Biochemist: The target is a prophage protein from the Klebsiella/Raoultella group: MNTEYFNGLKAGFKGAPLDAENAIFPVVDMINAASFLLRTAGRHETGMILLEIAEEYASLVAENINRGDTEAHDE

The starting minibinder is: DSLSSLSELVNEWYEFFEKLGDSPRGEIPYNMASQLEEIALLEEELEESKDEEDKKEKRAELKEIIKELFFNFRKFLKNLDAEEKKEFLEYLQ

Predicted complex (target, then binder):
């Protein structure tokens, strides 16, 4: 993930937890809600939007952990 | 229309806080209801739009409001104490 894209995602989720321990619960909730909407007549588009949000947030959290671990090790 | 399940869920929470009366937390459900109204308006405009660039912009706006609503809900749940959370979950049953 390039740094410009990463910073864009981070700005789009300002205020959301970015540590794995706290972020996993919103991710699970978003996936469960999206899964329900995708199986519900008339709700497919909303389900796709919510799944897209969950994917972006999960990707941001994963990249933030990788970058944080690298920076912490080297100081 | 595609967002009516989120609207129903938040409306149930809104009714729950109305039943609590003068709860200090009543403002949070009211803000969520306002966001759901914005979502409904954007969804209607998206369905009616015939301009692909306009649709793209409206979808982006809709996505941002859904993100905000979702995290507002989680913030609301974190502010409930254990007794209030139990009452809320039992109300949803």
């Amino acid at each position: 993930m390039n740094t410009e894209y990463f910073n864009g995602l981070k700005a789009g989720f300002k205020g959301a937890p970015l540590d794995a321990e706290n972020a996993i619960f919103p991710v699970v909730d978003m996936i469960n809600a999206a899964s329900f909407l995708l199986r519900t007549a008339g709700r497919h588009e909303t389900g796709m939007i919510l799944l897209e949000i969950a994917e972006e947030y999960a990707s941001l959290v994963a990249e933030n952990i990788n970058r944080g671990d690298t920076e912490a090790h080297d100081e | 229309d595609s967002l009516s399940s989120l609207s129903e869920l938040v409306n149930e929470w809104y009714e729950f806080f109305e039943k609590l009366g003068d709860s200090p937390r009543g403002e949070i459900p009211y803000n969520m209801a306002s966001q759901l109204e914005e979502i409904a308006l954007l969804e209607e405009e998206l369905e009616e739009s015939k301009d692909e660039e306009d649709k793209k912009e409206k979808r982006a706006e809709l996505k941002e409001i859904i993100k905000e609503l979702f995290f507002n809900f989680r913030k609301f749940l974190k502010n409930l104490d254990a007794e209030e959370k139990k009452e809320f979950l039992e109300y949803l049953q």

Structural biologist: All structures and effects on binding here are computed predictions, presumably reasonable guesses but not measurements.

Biochemist: If we make L46H/R59V in the binder, do we lose affinity?

Structural biologist: Yes, predicted affinity falls sharply. Binder Arg59, in helix 3, lies against target Ile49 and forms a salt bridge with Glu52, while binder Leu46, in helix 2, only grazes target Glu45. The variant has no reliable placement, but valine cannot make that bridge, which may contribute.

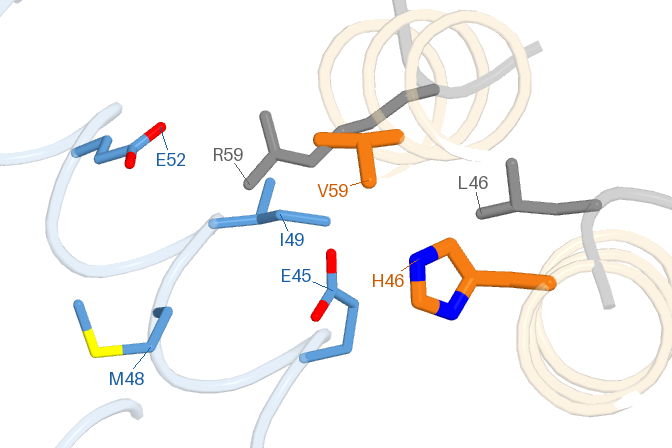
L46H/R59V, with old side chains gray, new ones orange, and target Glu45, Met48, Ile49 and Glu52 blue. Throughout, dashed lines are the polar contacts of just the one model drawn; the text goes by what most predictions agree on, which may be fewer bonds.

Biochemist: True or false: relative to the parent sequence, our best design so far, F70L/R74I would favor binding.

Structural biologist: False; it is predicted to disfavor binding. In helix 3, binder Phe70 covers target Pro26, Asp29 and Met30, and binder Arg74 meets the same proline and pairs with the aspartate. The mutations remove a ring and a charge together, and the new contacts are too uncertain to separate their effects.

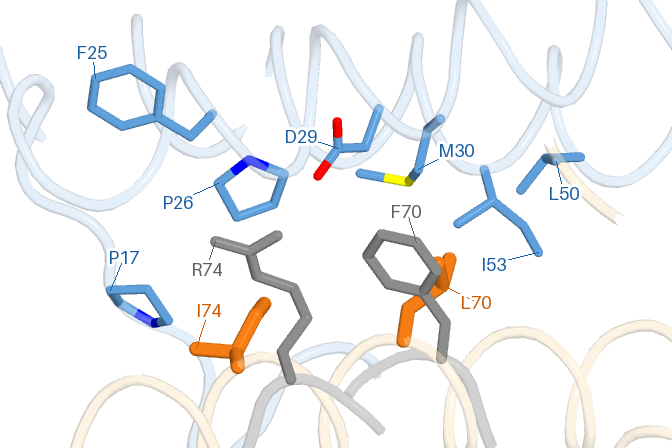
F70L/R74I beside target Pro26, Asp29 and Met30.

Biochemist: What happens to affinity when S2N is introduced?

Structural biologist: Modelled affinity holds steady. Binder Ser2, in the N-terminal loop, touches target Arg43. With asparagine there, the binder shifts and the residue finds no lasting partner, so that contact seems dispensable. The parent sequence stays.

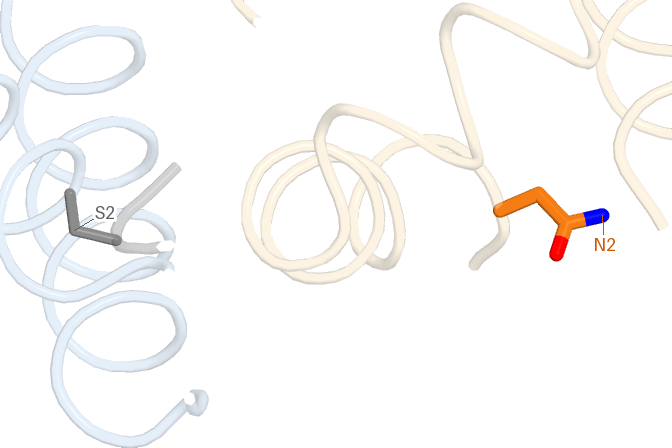
S2N, with the old binder superimposed on the new pose.

Biochemist: True or false: D1N/F70P/R74H would cost the binder some binding.

Structural biologist: True, much of the predicted binding is lost. Binder Asp1 has no regular partner, but Phe70 and Arg74 both engage the target around Pro26 and Asp29. Proline probably disturbs helix 3, and histidine is a poor substitute in a salt bridge, though no dependable structure emerges to show this.

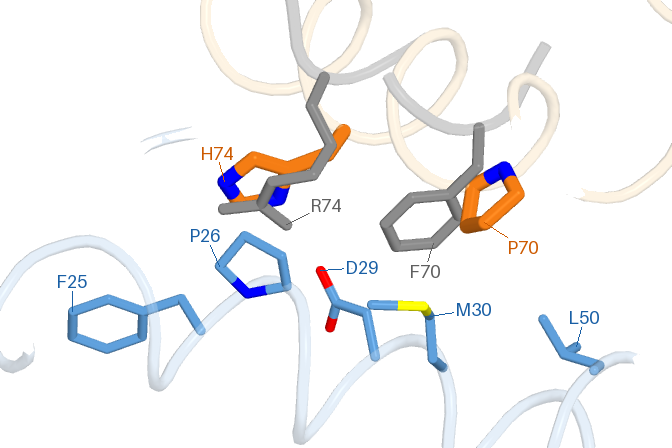
F70P and R74H near target Pro26, Asp29 and Met30.

Biochemist: How does S4W/R59I/R74Q change affinity?

Structural biologist: It is expected to lower it greatly, and the binding mode becomes unclear. Binder Ser4 only brushes target Arg43, whereas binder Arg59 and Arg74 pair with target Glu52 and Asp29. Losing both charges is a plausible cause, although the bulky tryptophan could also matter.

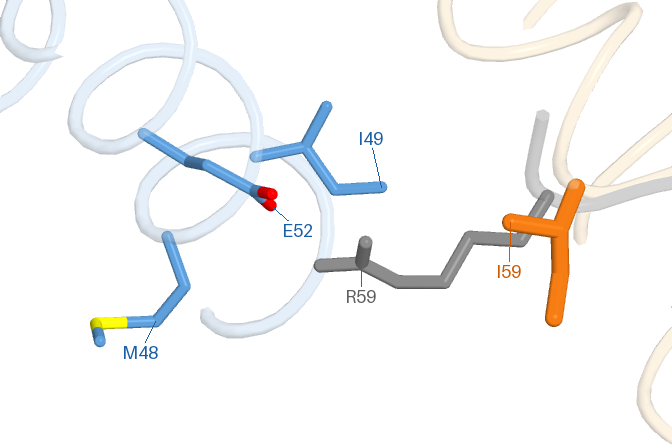
R59I with target Met48, Ile49 and Glu52.

Biochemist: Is the R74D/K78R variant a stronger binder?

Structural biologist: Yes, it is predicted to be stronger, and it becomes the parent sequence. Binder Asp74 still meets target Pro26 but gives up the bridge to Asp29. Binder Arg78 just reaches target Pro17 and Asn22, where lysine has no stable contact. Elsewhere, binder Glu43 gains target Thr46, and binder Phe70 trades target Pro26 for Ala33 and Leu50. That repacking may outweigh the lost bridge, but neither mutation can take sole credit.

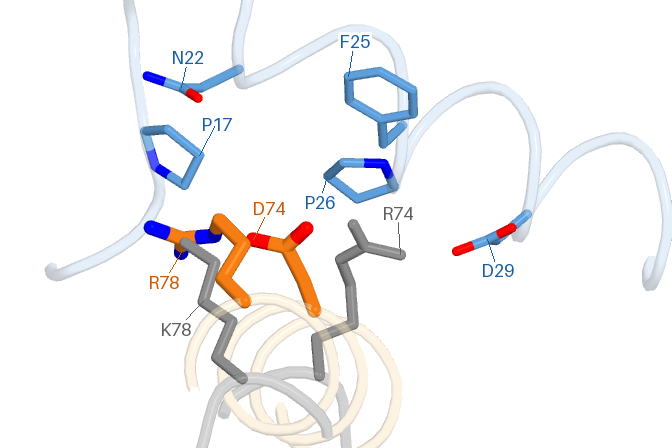
R74D/K78R with target Pro17, Asn22, Pro26 and Asp29.

Biochemist: If we make L6Y/I66S/F71M, do we lose affinity?

Structural biologist: Yes, computed affinity drops steeply. Binder Leu6 skims target Ala33, binder Ile66 rests on target Ile53, and binder Phe71 nestles among target Phe13, Ala16, Pro26 and Tyr57. The variant cannot be placed reliably, but a polar serine and a missing aromatic ring probably suit these hydrophobic surfaces poorly.

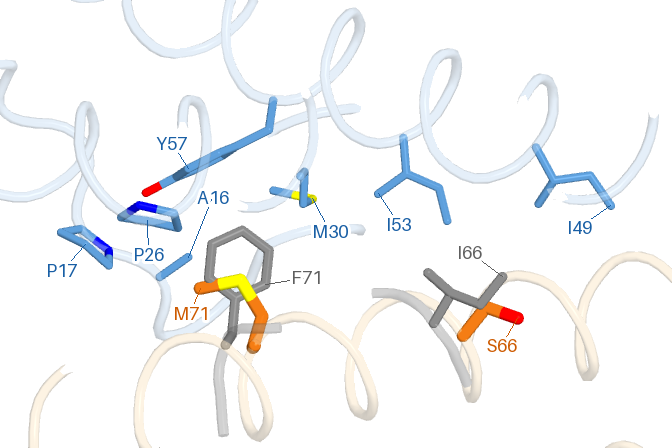
I66S and F71M with target Ala16, Pro26, Ile53 and Tyr57.

Biochemist: True or false: S5D/K67Y/D74F would favor binding.

Structural biologist: False; it strongly disfavors modelled binding. Binder Lys67 hydrogen-bonds to the backbone of target Gly12 and lies along Phe13 and Ile53; tyrosine keeps the packing but loses the bond. Binder Phe74 meets target Asp29 and Met30 instead of Pro26, and binder position 5 stays unengaged. The binder also shifts, separating its Phe71 from target Pro26 and Tyr57 and its Phe70 from target Asp29, which likely adds to the cost.

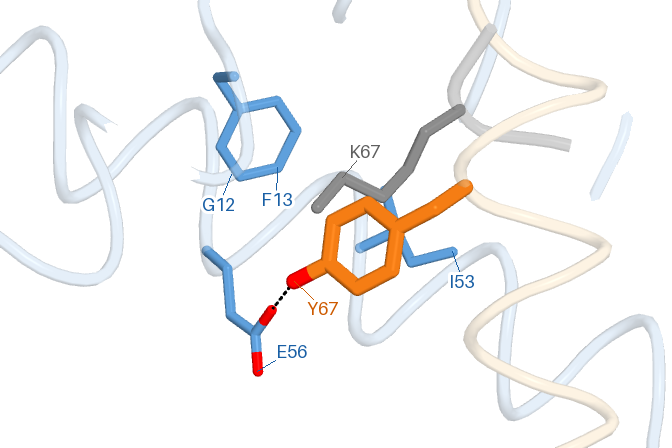
K67Y beside target Gly12, Phe13, Ile53 and Glu56.

Biochemist: What happens to affinity with L46M/D74E/K75Y?

Structural biologist: Predicted affinity falls. Binder Met46 grazes target Glu45 just as leucine does, and binder position 75 remains without a partner. Where binder Asp74 touches target Pro26, the longer glutamate brings its charge near target Asp29, and binder Glu43 loses its packing against target Thr46. Either change could contribute.

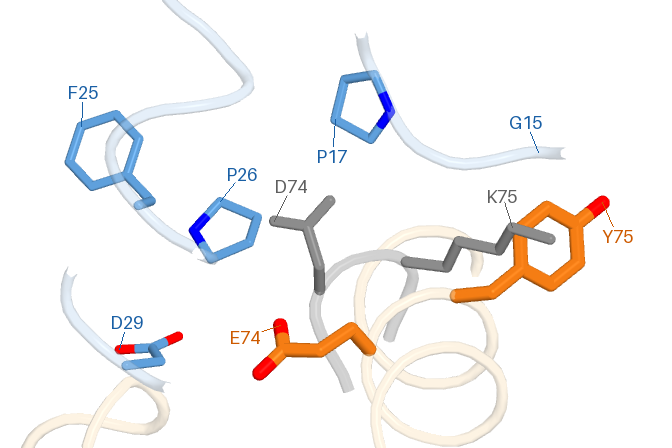
D74E and K75Y near target Pro17, Pro26 and Asp29.

Biochemist: True or false: E43D/D74I would cost some binding.

Structural biologist: True, the computed loss is large, with no trustworthy pose. Binder Glu43, in helix 2, forms a salt bridge with target Arg43 and a hydrogen bond with target Thr46. Aspartate may be too short to do both, but this step also replaces binder Asp74 beside target Pro26.

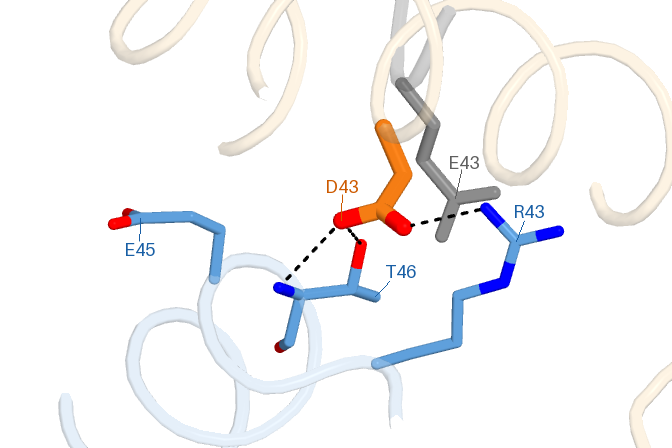
E43D facing target Arg43, Glu45 and Thr46.

Biochemist: How does L6I/E43R/F70H change affinity?

Structural biologist: It probably lowers it a great deal, going by the prediction, which leaves the new contacts unresolved. Binder Leu6 is peripheral. E43R puts a positive charge opposite target Arg43, and F70H offers a more polar ring to target Met30, Ala33 and Leu50. Both look unfavorable.

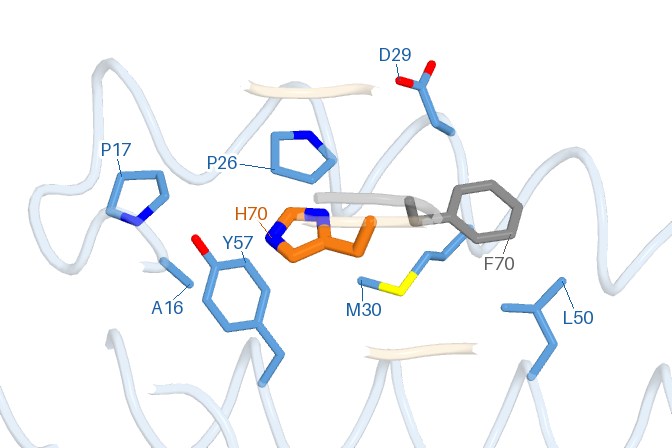
F70H, overlaid on the earlier design's pose, with target Asp29, Met30 and Leu50.

Biochemist: Is E43F/L46M a stronger binder?

Structural biologist: No, it is predicted to be far weaker, with no clear docking position. Phenylalanine cannot reproduce binder Glu43's polar bonds to target Arg43 and Thr46. Since binder Leu46 hardly reaches target Glu45, I suspect E43F, although this step does not isolate it.

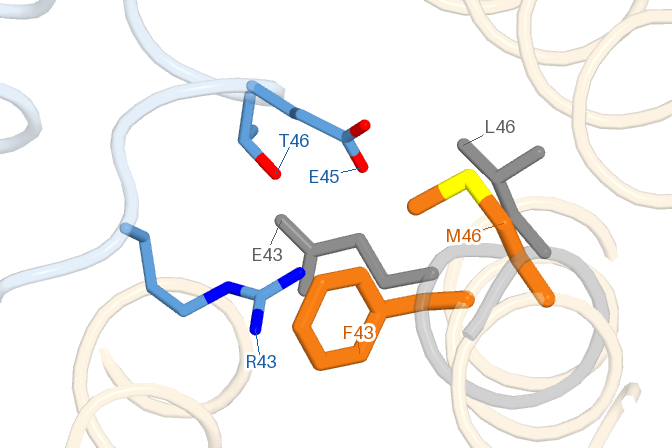
E43F/L46M with target Arg43, Glu45 and Thr46.

Biochemist: If we make D54T, do we lose affinity?

Structural biologist: No, modelled affinity is kept. Neither aspartate nor threonine at this helix 3 position makes lasting contact with the target, which fits the neutral result. The parent sequence keeps Asp54.

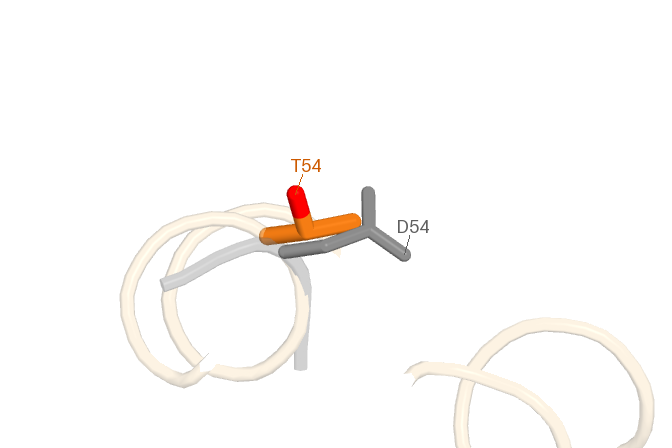
D54T, with no target residue close enough to draw.

Biochemist: True or false: R59V alone would favor binding.

Structural biologist: False; it is predicted to disfavor binding heavily. In the parent sequence, Arg59 lies against target Ile49 and bridges to Glu45 and Glu52. Valine retains only the Ile49 contact. This single mutation suggests that hydrophobic contact is not enough here, and that the acidic patch wants a long, positive side chain.

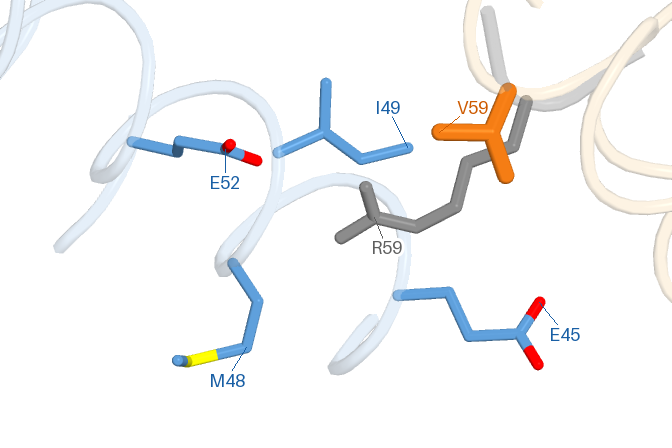
R59V among target Glu45, Met48, Ile49 and Glu52.

Biochemist: What happens to affinity when L6M/K67W is introduced?

Structural biologist: Computed affinity falls a long way. Binder Leu6 is only marginally near target Ala33, but binder Lys67 runs past target Phe13 and Ile53 to bond with the Gly12 backbone. A rigid tryptophan may be unable to follow that path, though the variant's geometry is uncertain.

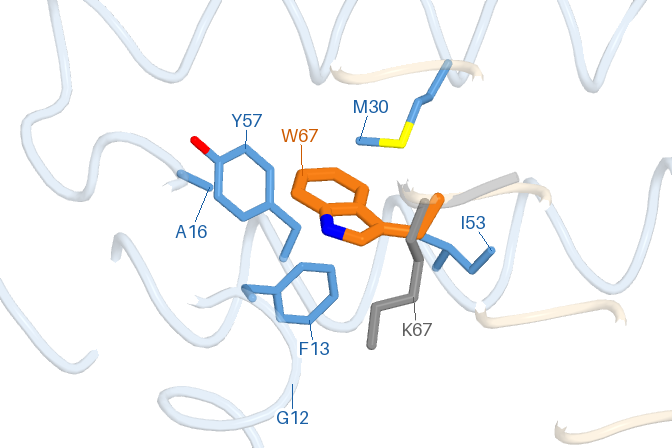
K67W with target Gly12, Phe13, Ile53 and Tyr57.

Biochemist: True or false: S7V/I66R would cost some binding.

Structural biologist: True, a large loss is expected, and no convincing complex emerges. Binder Ser7 has no consistent partner, while binder Ile66 sits on target Ile53. Pushing a charged arginine into that hydrophobic patch is the likelier problem.

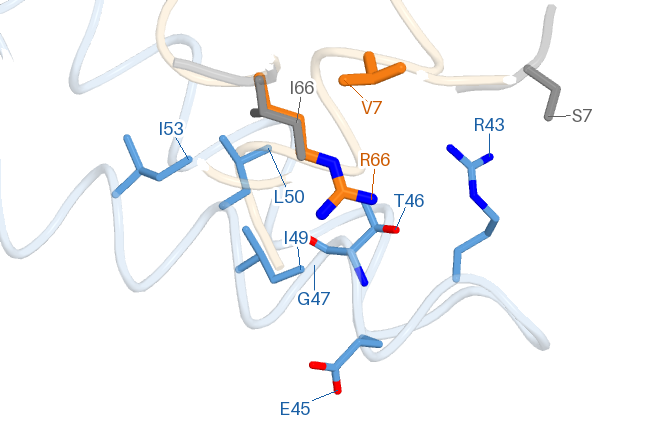
S7V/I66R, overlaid on the earlier design's pose, with target Thr46, Ile49, Leu50 and Ile53.

Biochemist: How does F70M change affinity?

Structural biologist: It is predicted to raise it, and Met70 joins the parent sequence. Methionine keeps the ring's contacts with target Asp29 and Met30 but drops Ala33 and Leu50. Meanwhile, binder Ile66 gains target Leu50, and binder Phe73 gains target Asp29. The flexible side chain may let its neighbors settle closer.

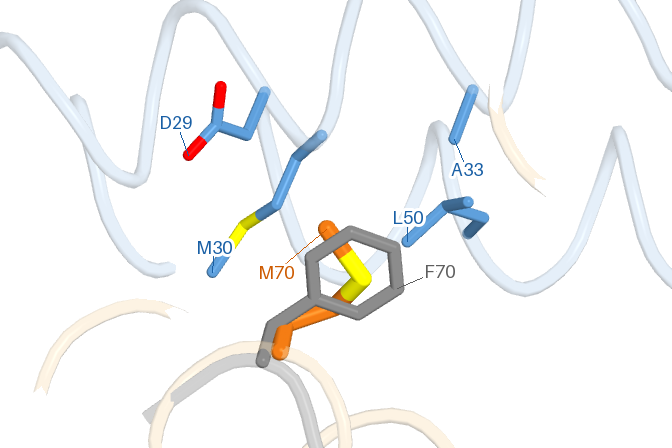
F70M with target Asp29, Met30, Ala33 and Leu50.

Biochemist: Is K63H/M70H/R78M a stronger binder?

Structural biologist: No, it is modelled as much weaker. Binder Lys63 crosses target Ile49 and Ile53 and bridges to Glu52 and Glu56, binder Met70 contacts target Asp29 and Met30, and binder Arg78 now hydrogen-bonds to target Asn22. The mutations put all of these at risk, and without a credible pose I cannot apportion the loss.

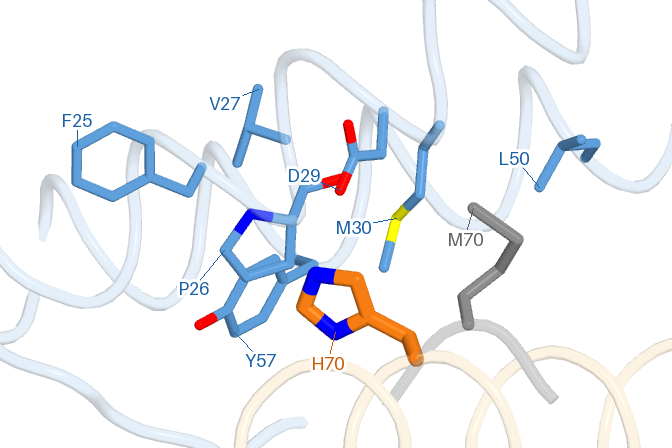
M70H, overlaid on the earlier design's pose, with target Pro26, Asp29, Met30 and Leu50.

Biochemist: If we make D1M/S2N/I66L, do we lose affinity?

Structural biologist: No, we gain a lot of predicted affinity, and all three mutations are kept. Unlike the unengaged Asp1, binder Met1 lies against target Asp29, Asn32 and Ala33, with a backbone-to-backbone hydrogen bond to Asn32. Binder Asn2 rests on target Phe36, whereas serine only brushes Asn32. Binder Leu66 keeps target Ile49 and Ile53 and swaps Leu50 for Thr46.

Binder Met70 also reaches target Ala33, and binder Arg59 leans onto target Glu45 but loses its Glu52 bridge. Binder Arg78 loses packing against target Asn22, and binder Asp74 nears the like-charged target Asp29. The newly anchored N-terminus may outweigh those costs. S2N alone is neutral in the starting design, but the individual contributions here are unknown.

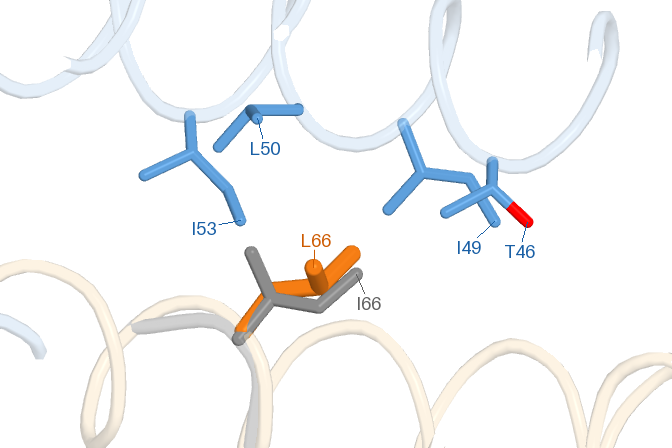
I66L with target Thr46, Ile49, Leu50 and Ile53.

Biochemist: Which design is best overall?

Structural biologist: The one carrying D1M/S2N/I66L/F70M/R74D/K78R, which has a confidently modelled interface and is predicted to bind far better than the start: MNLSSLSELVNEWYEFFEKLGDSPRGEIPYNMASQLEEIALLEEELEESKDEEDKKEKRAELKEILKELMFNFDKFLRNLDAEEKKEFLEYLQ

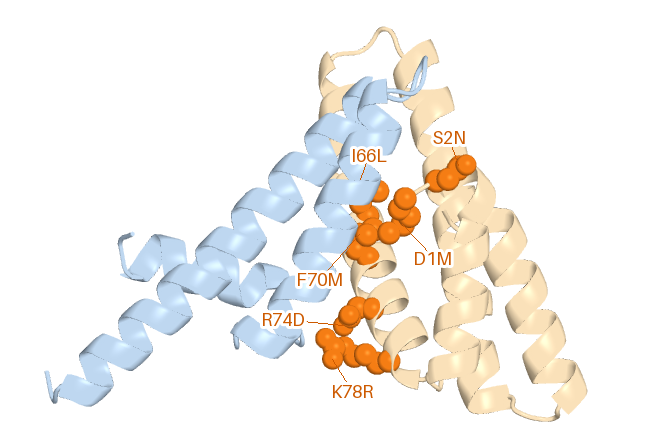
The final complex, with the target pale blue, the binder pale orange and side chains that differ from the start as orange spheres.

Biochemist: So what does this target want from a binder?

Structural biologist: The predictions favor a hydrophobic face on binder helix 3. Binder Leu62 and Leu66 cover the target's Ile49 and Ile53 patch, a flexible Met70 fits against target Met30, Ala33 and Leu50, and an aromatic Phe71 sits among target Phe13, Pro26 and Tyr57.

Around that face, they favor long, charged binder side chains: Arg59 and Lys63 for target Glu45, Glu52 and Glu56, Lys67 for the target's Gly12 backbone, and Glu43 for target Arg43 and Thr46. Binder Asp74 and Arg78 are favored as a pair, and Met1 and Asn2, which reach target Asn32 and Phe36, are favored together with Leu66.

They argue most directly against trading binder Arg59 for a short hydrophobic residue. Less certainly, because the mutations come in groups, they disfavor polar or charged residues at binder position 66, histidine or proline at 70, aromatics at 67, and replacing Glu43.